# Side-chain changes in an antibody against a Corynebacterium Crp-type protein

A glutamine in a loop between two strands of the target sits where the antibody's heavy and light chains meet, and it is touched by both. The target is an HTH crp-type domain-containing protein from Corynebacterium glutamicum, possibly a single domain of it, and the binder is an antibody Fv. All structures and binding effects described here come from computation, and none is measured.

Target sequence: MQQHPTSTVEQRVAAALQHLDAKLGQIRQDGSSLLQVRLRRDDVAGMAGTTVESASRAMARMKKTGVIDSGREWIAITNHQALADLVAGL

Starting antibody: VH: EVQLVQSGPEVKKPGASIKVSCRASGYILANYVITWVRQAPGQGLEWMGWIYALKDATNSAQKFQGRVTMTTDTSTSTAYMEVRSLRSDDTAVYYCARFYYYSRSGDYSSYWGQGTLVTVSS VL: DIVMTQSPLSLPVTLGQPASISCRSSRGLLNSERINPLNWFQQRPGQSPRRLIHNTSNRDSGVPDRFSGSGSRTDFTLKISRVEAEDVGVYYCMQDELSTATFGQGTKVEIK

Computed backbone of the complex, before any changes:
């Protein structure tokens, strides 16, 4: 009952991306989801309650590990289970 | 190891329906897209659609919309594809397949069932 | 729908010689600076298909390095640097740019 989980920046960014995927994701045949709206880093940072710098670092790690892919104005979820694991702090 | 094992061949009359099963082993079925592809005798491959249980999502080629249903039963690790209102030009081998993409382990392999011959004749 | 057109439809080849198969899409396949979503499949006689190449140029695991893919936007090529007897079969390109997919008609490779 008592101990509140302490969410990290990475957990909050992952949760923001998961939320966007549920609302806006277009699932492709390879299992990836393309977020169909133009997204900037500050939009994700705002949803995650963090700075643009911190959100960008978290997303860079996710890209390096194959959880997401991204370009200038787009984001794709490339591994949904790994994203869910990050949300859970695993 | 990943395996997809399909139900056996069937003969149907026009107007009937067919439900092909695809049992997956070696991985968690729900976490990956299952794709259905068919091949009429002597013809090329034709994409039918896919199902992704994790996202509760399906899609199918326009020519099949309205008469193809794809489902999964995750408790038995089995995907299903049903074609209703069969016609003679639905005679084909039907395949289920899994494509794996963006793997952290570097495993970029496709896995295919052995195929299910469905013959539609009067 | 995106139409995928293969050329040639029949390709007799000599063992040990190179072979090349072309695939053309009815519109460009690049999407939002992502990868070119073009795949190549092989179907040997009497067998299920298998994927050889994903995302235009990346070989799947266990695919021999004599197979290579290239291309961009509308024009794509599968090359076999030295054809072996086991390479007999039908080769298909497939686009999967969005939530749908389309195969080409197939190219039948035979040893002459």

Numbering is sequential along each chain and follows no antibody scheme. The central glutamine is target Gln29, flanked by Ile27, Arg28 and Asp30. Heavy CDR-H2 lies against target Ile27 and His80, while light CDR-L1 approaches target Trp74. Each variant is made from, and compared with, the best design so far, called the template.

## 1. Heavy Tyr52 and light Glu33

The variant with heavy tyrosine 52 to isoleucine and light glutamate 33 to leucine is built from the starting antibody. It is predicted to be much the weaker binder.

In the template, heavy Tyr52 rests against target Ile27 and His80 and forms a hydrogen bond with the histidine. Light Glu33 only grazes target Arg72 and Trp74. The variant cannot be placed reliably on the target, so its contacts are unknown. Isoleucine has neither ring nor hydroxyl, making the lost tyrosine the likelier cause. The template stays.

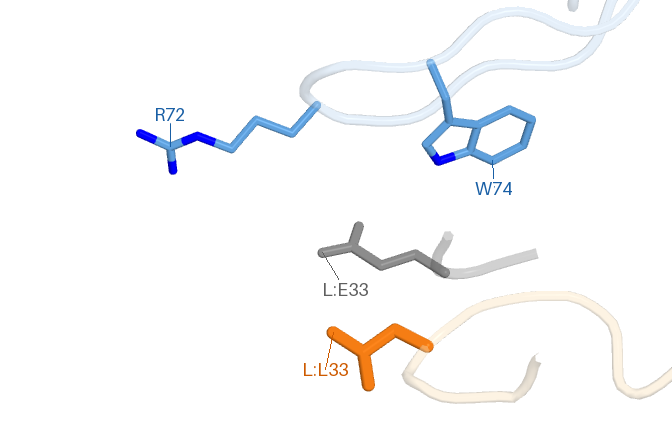
Light glutamate 33 to leucine, overlaid on the earlier pose near target Arg72 and Trp74, with the old side chain gray, the new one orange and target residues blue. In every panel, a dashed line is a polar contact in that particular model; the description keeps to bonds found in a majority of the models.

## 2. Light Ser32 and Pro37

For predicted binding, light serine 32 to aspartate together with light proline 37 to glutamate is harmful.

In the template, light Ser32 contacts target Trp74, and light Pro37 brushes target Arg28. The variant has no dependable binding pose. Added negative charge may be unwelcome near target Asp30, or removing the proline may alter CDR-L1. Neither change is kept.

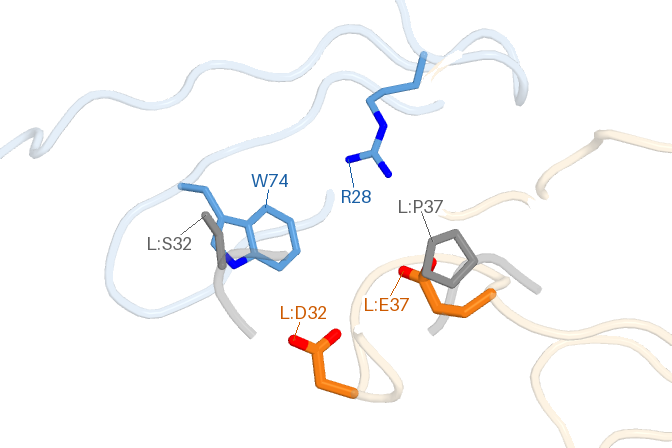
Light proline 37 to glutamate and serine 32 to aspartate, with target Arg28 and Trp74.

## 3. Heavy Tyr52 and Tyr102

Consider heavy tyrosine 52 to asparagine with heavy tyrosine 102 to phenylalanine. Relative to the template, predicted affinity is greatly lowered.

The position of the antibody is again uncertain. Heavy Tyr102, which lies against target Thr78, loses only its hydroxyl. Asparagine at heavy 52 can form hydrogen bonds but is much shorter than tyrosine, and probably cannot cover target Ile27 and His80. The template is unchanged.

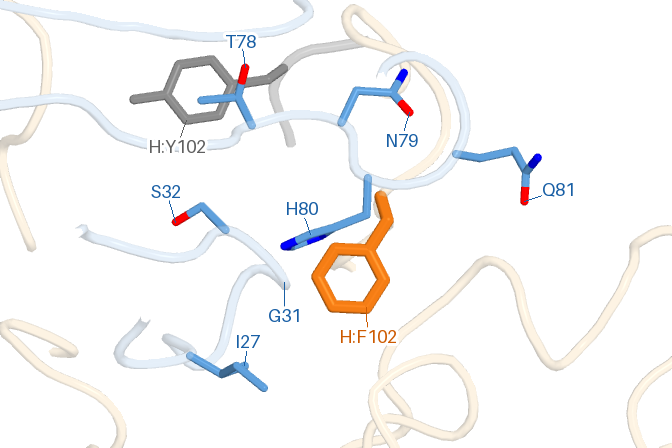
Heavy tyrosine 102 to phenylalanine, overlaid on the earlier pose, with target residues including Ser32, Thr78 and Asn79.

## 4. Light Ser32 and Glu33

This variant combines light serine 32 to aspartate with light glutamate 33 to histidine. It is predicted to bind about as strongly as the template.

Light Asp32 gives up the serine's contact with target Trp74, but light His33 gains a backbone hydrogen bond with that residue. Light Ser99 also forms a hydrogen bond with target Gln26. Losses and gains may cancel. Since Asp32 is tolerated here, light Glu37 becomes the stronger suspect in variant 2. The template is retained.

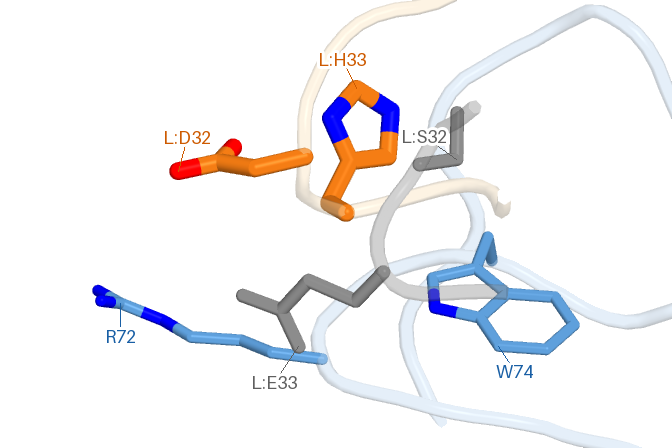
Light glutamate 33 to histidine and serine 32 to aspartate, with target Arg72 and Trp74.

## 5. Heavy Tyr52 and light Pro37

Heavy tyrosine 52 to aspartate, paired with light proline 37 to serine, is very harmful to predicted binding.

No reliable complex emerges. Aspartate would put a short, charged group where the ring meets hydrophobic target Ile27. Branched, polar and acidic replacements for heavy Tyr52 all accompany large losses, which points to the tyrosine, although it is never changed alone. Both changes are dropped.

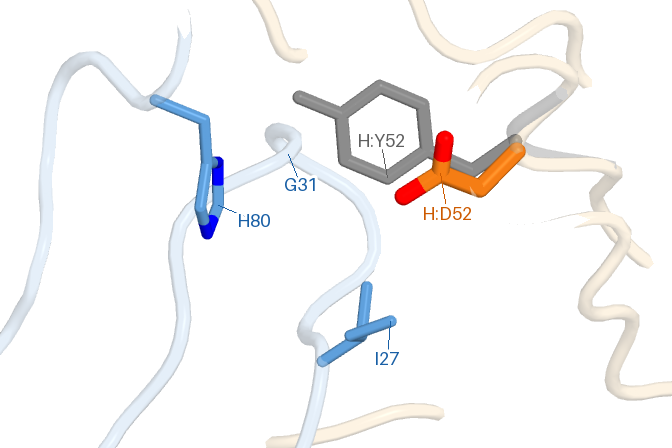
Heavy tyrosine 52 to aspartate, overlaid on the earlier pose, with target Ile27, Gly31 and His80.

## 6. Light Pro37 and Ser99

Consider light proline 37 to arginine with light serine 99 to glycine. Predicted affinity is greatly raised.

Where the proline hardly reaches target Arg28, light Arg37 lies against it and forms a salt bridge with target Asp30. That bridge plausibly offsets the closeness of the two positive charges. Light Gly99, like the serine, only skims the strand around target Ile27.

Elsewhere, light Glu33 gains a salt bridge with target Arg28 and contact with target Leu34. Heavy Val33 now touches target Gln29, while heavy Trp47 loses its packing there. The new charge pairs offer an explanation, but the glycine may contribute. This variant becomes the template.

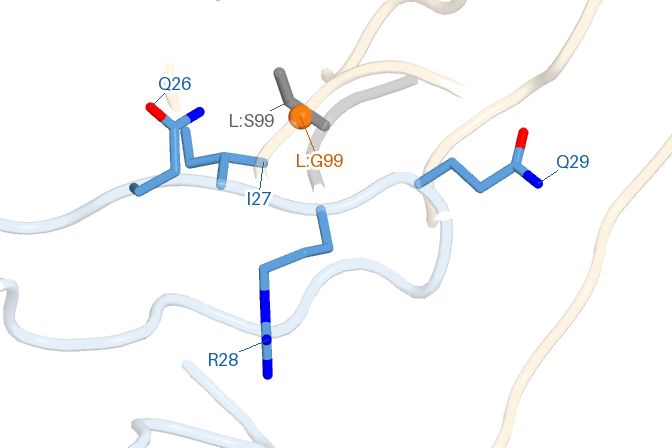
Light serine 99 to glycine, with target Gln26, Ile27, Arg28 and Gln29.

## 7. Heavy Tyr101 and light Asp96

The variant carrying heavy tyrosine 101 to histidine and light aspartate 96 to valine is predicted to be a far weaker binder than the new template.

Both positions keep their partners: heavy 101 touches target Asp30, and light 96 touches target Gln29. However, Gln29 loses its hydrogen bond with heavy Trp47 and its contact with heavy Val33. A nonpolar valine beside the glutamine's amide may disturb how it sits between the chains. The template stays.

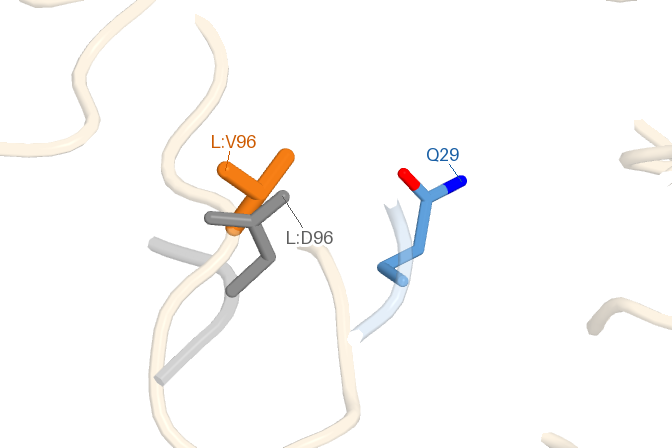
Light aspartate 96 to valine, with target Gln29.

## 8. Heavy Asn31 and Tyr101

For predicted binding, heavy asparagine 31 to arginine with heavy tyrosine 101 to leucine is of little consequence.

Heavy Arg31 rests against target Gln81, as the asparagine does. Heavy Leu101 loses the contact with target Asp30. The ring at heavy 101 therefore seems dispensable, which adds to the suspicion of light Val96 in variant 7. Neither change is adopted.

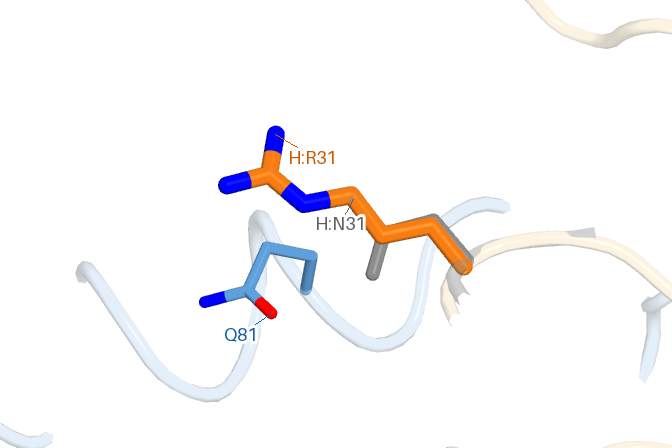
Heavy asparagine 31 to arginine, with target Gln81.

## 9. Heavy Tyr100 and Tyr101, light Glu33

Consider heavy tyrosine 100 to aspartate, heavy tyrosine 101 to methionine and light glutamate 33 to glutamine. Predicted affinity is raised.

Heavy Asp100 loses the tyrosine's hydrogen bond to the backbone of target Thr78 and finds no lasting partner. Heavy Met101 maintains contact with target Asp30. Light Gln33 exchanges the salt bridge with target Arg28 for a hydrogen bond and remains against target Leu34 and Trp74. A neutral amide may suit these hydrophobic neighbours, but the contacts do not clearly explain the gain. All three changes enter the template.

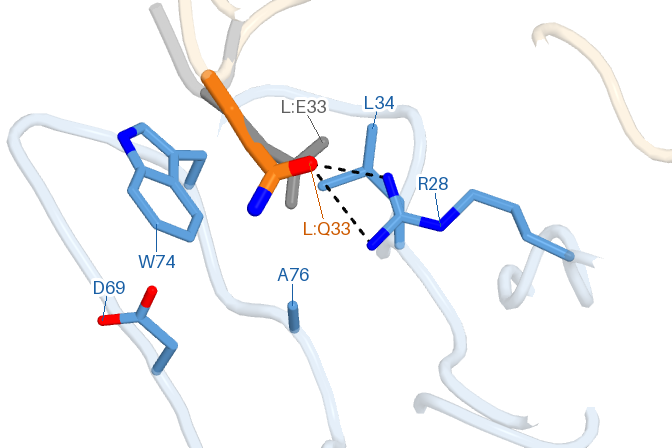
Light glutamate 33 to glutamine, with target residues including Arg28, Leu34 and Trp74.

## 10. Light Gln33, Arg37 and Gly99

This variant has light glutamine 33 to glutamate, arginine 37 to lysine and glycine 99 to serine. It is expected to bind much more weakly.

Light Glu33 recovers its salt bridge with target Arg28, and light Ser99 stays peripheral. Light Lys37 remains near the positive charge of Arg28 but loses both the packing against it and the bridge to target Asp30. Heavy Tyr102 also leaves target Thr78. Positive charge alone seems insufficient at light 37, where arginine's reach and flat guanidinium may matter, although the two reversions could share the blame. The template is retained.

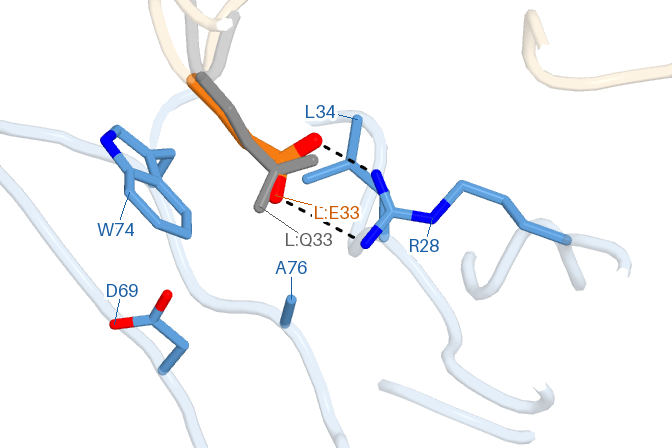
Light glutamine 33 to glutamate, with target residues including Arg28, Leu34 and Trp74.

## 11. Heavy Met101 and light Ser32

For predicted binding, heavy methionine 101 to asparagine with light serine 32 to methionine is beneficial.

Heavy Asn101 stays against target Asp30 and adds a hydrogen bond, a natural pairing of amide and carboxylate. Light Ser32 has only glancing contact with target Leu34 and Trp74, whereas the longer Met32 extends across target Gln36, Val37, Arg38 and Trp74. Heavy Arg104 also gains a hydrogen bond to the backbone of target Thr78. Either change could account for the gain, and both are carried forward.

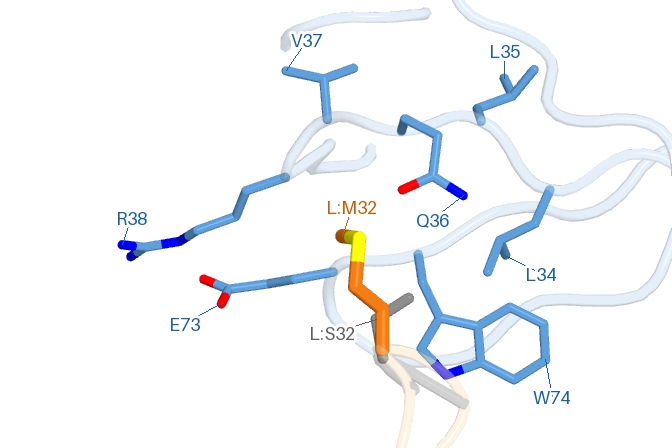
Light serine 32 to methionine, with target residues including Gln36, Val37, Arg38 and Trp74.

## 12. Heavy Arg104 and light Gln33

Consider heavy arginine 104 to proline with light glutamine 33 to arginine. Predicted affinity falls steeply.

Heavy Pro104 touches target Thr65 in place of Asn79 and cannot donate the hydrogen bond to target Thr78. Light Arg33 keeps target Trp74 but loses Leu34 and the bond to Arg28, possibly through charge repulsion. Its neighbour, light Met32, comes away from target Gln36, Val37 and Trp74. A new hydrogen bond between heavy Tyr102 and target Arg28 evidently does not compensate. The template stays.

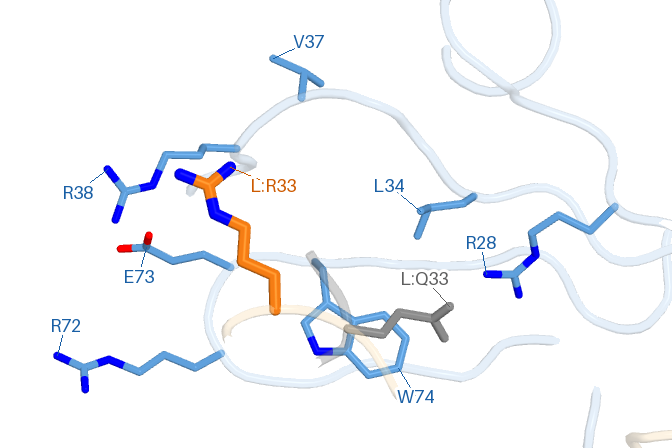
Light glutamine 33 to arginine, with target residues including Arg28, Leu34 and Trp74.

## 13. Light Asn31 and Arg37

The variant with light asparagine 31 to tyrosine and light arginine 37 to glutamine is predicted to be much the weaker binder.

Light Tyr31 trades a faint contact with target Arg28 for packing against target Leu34. Light Gln37 lies against Arg28 and forms a hydrogen bond with it, removing the like-charge pairing but also the bridge to target Asp30. Heavy Trp47 and light Asp96 gain interactions with target Gln29, while the heavy chain loses its hold on target Gln81 and the Arg104 bond to Thr78. As in variant 10, loss of the Asp30 bridge accompanies a large drop. Neither change is kept.

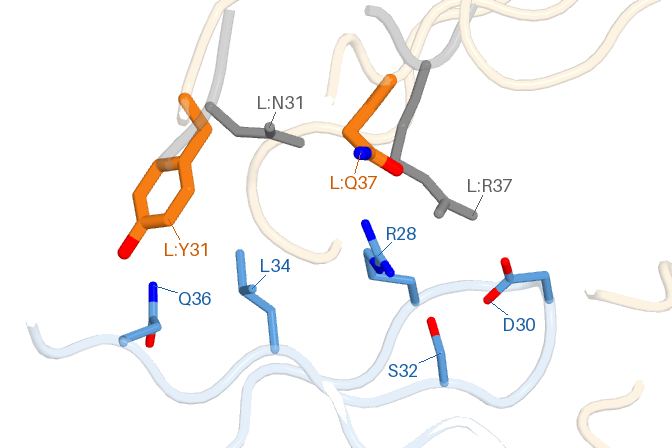
Light arginine 37 to glutamine and asparagine 31 to tyrosine, with target residues including Arg28, Asp30 and Leu34.

## 14. Heavy Asn101, light Asp96 and Ala101

Together, heavy asparagine 101 to serine, light aspartate 96 to tyrosine and light alanine 101 to phenylalanine are severely harmful to predicted binding.

The antibody shifts, and none of the new side chains holds a stable contact. Heavy 101 leaves target Asp30, and heavy Asn31 leaves target Gln81. Target Gln29 loses its contacts with light 96 and 101 and its hydrogen bonds with heavy Thr35 and Trp47. The two aromatic rings probably crowd the space the glutamine occupies. The template is unchanged.

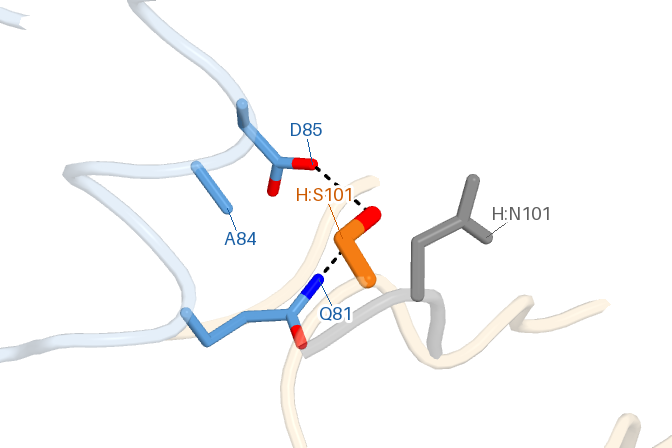
Heavy asparagine 101 to serine, with the old binder overlaid on the new pose, near target Gln81, Ala84 and Asp85.

## 15. Heavy Trp50 and Tyr52

Consider heavy tryptophan 50 to glutamine with heavy tyrosine 52 to methionine. Predicted affinity is greatly lowered.

Heavy Gln50 replaces the indole's packing against target Ile27 and Gln29 with a hydrogen bond to the Ile27 backbone. Heavy Met52 still touches target Ile27 and His80 but loses Gly31 and the bond to His80. Farther away, heavy Tyr102 leaves target Asp69, and heavy Arg104 leaves target Thr78 and Asn79. Flexible side chains appear to be poor substitutes for this aromatic pair. The template stays.

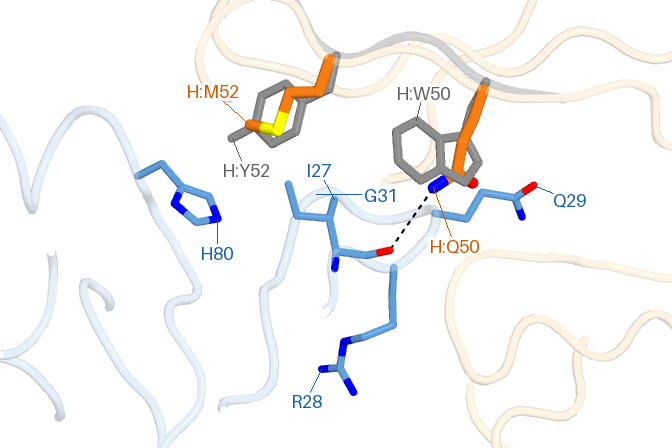
Heavy tyrosine 52 to methionine and tryptophan 50 to glutamine, with target residues including Ile27, Gln29 and His80.

## Final design and preferences of the site

The best design overall is variant 11, which is predicted to bind far more strongly than the start, with a confidently modelled interface. It differs from the start by heavy Asp100 and Asn101 and light Met32, Gln33, Arg37 and Gly99.

Final antibody: VH: EVQLVQSGPEVKKPGASIKVSCRASGYILANYVITWVRQAPGQGLEWMGWIYALKDATNSAQKFQGRVTMTTDTSTSTAYMEVRSLRSDDTAVYYCARFDNYSRSGDYSSYWGQGTLVTVSS VL: DIVMTQSPLSLPVTLGQPASISCRSSRGLLNMQRINRLNWFQQRPGQSPRRLIHNTSNRDSGVPDRFSGSGSRTDFTLKISRVEAEDVGVYYCMQDELGTATFGQGTKVEIK

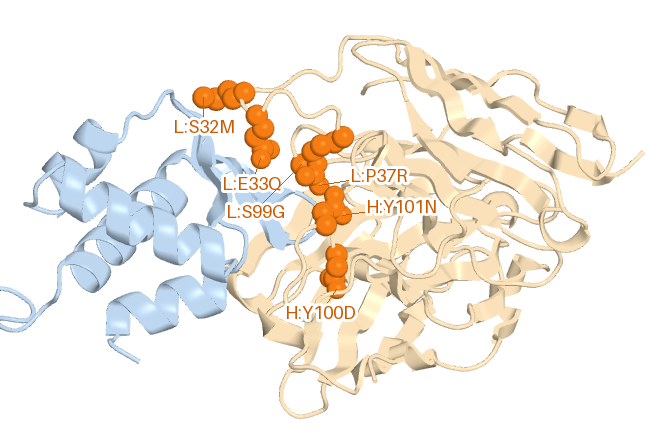
The whole final complex, with the target pale blue, the binder pale orange and side chains that differ from the start as orange spheres.

Because changes always come in groups, preferences at single positions remain inferences. The predictions favor a snug enclosure for target Gln29, with hydrogen bonds from heavy Thr35 and Trp47 and contacts from heavy Val33, Trp50 and Phe99 and light Asp96. Over target Ile27 and His80, they favor the rings of heavy Trp50 and Tyr52, including the tyrosine's hydrogen bond. Heavy Lys55 forms a neighbouring salt bridge with target Asp21, though its importance is untested.

Target Asp30 appears best served by arginine at light 37 and a hydrogen-bonding amide at heavy 101. Near target Trp74, the predictions favor a long, nonpolar side chain at light 32 and a neutral glutamine at light 33 that also bonds to target Arg28. Heavy Arg104 supplies a hydrogen bond to the backbone of target Thr78.

The predictions argue against removing the CDR-H2 aromatics, placing hydrophobic or bulky groups at light 96 and 101, and giving up the salt bridge to target Asp30, even for lysine. The combination of light Arg33 and heavy Pro104 is also disfavored.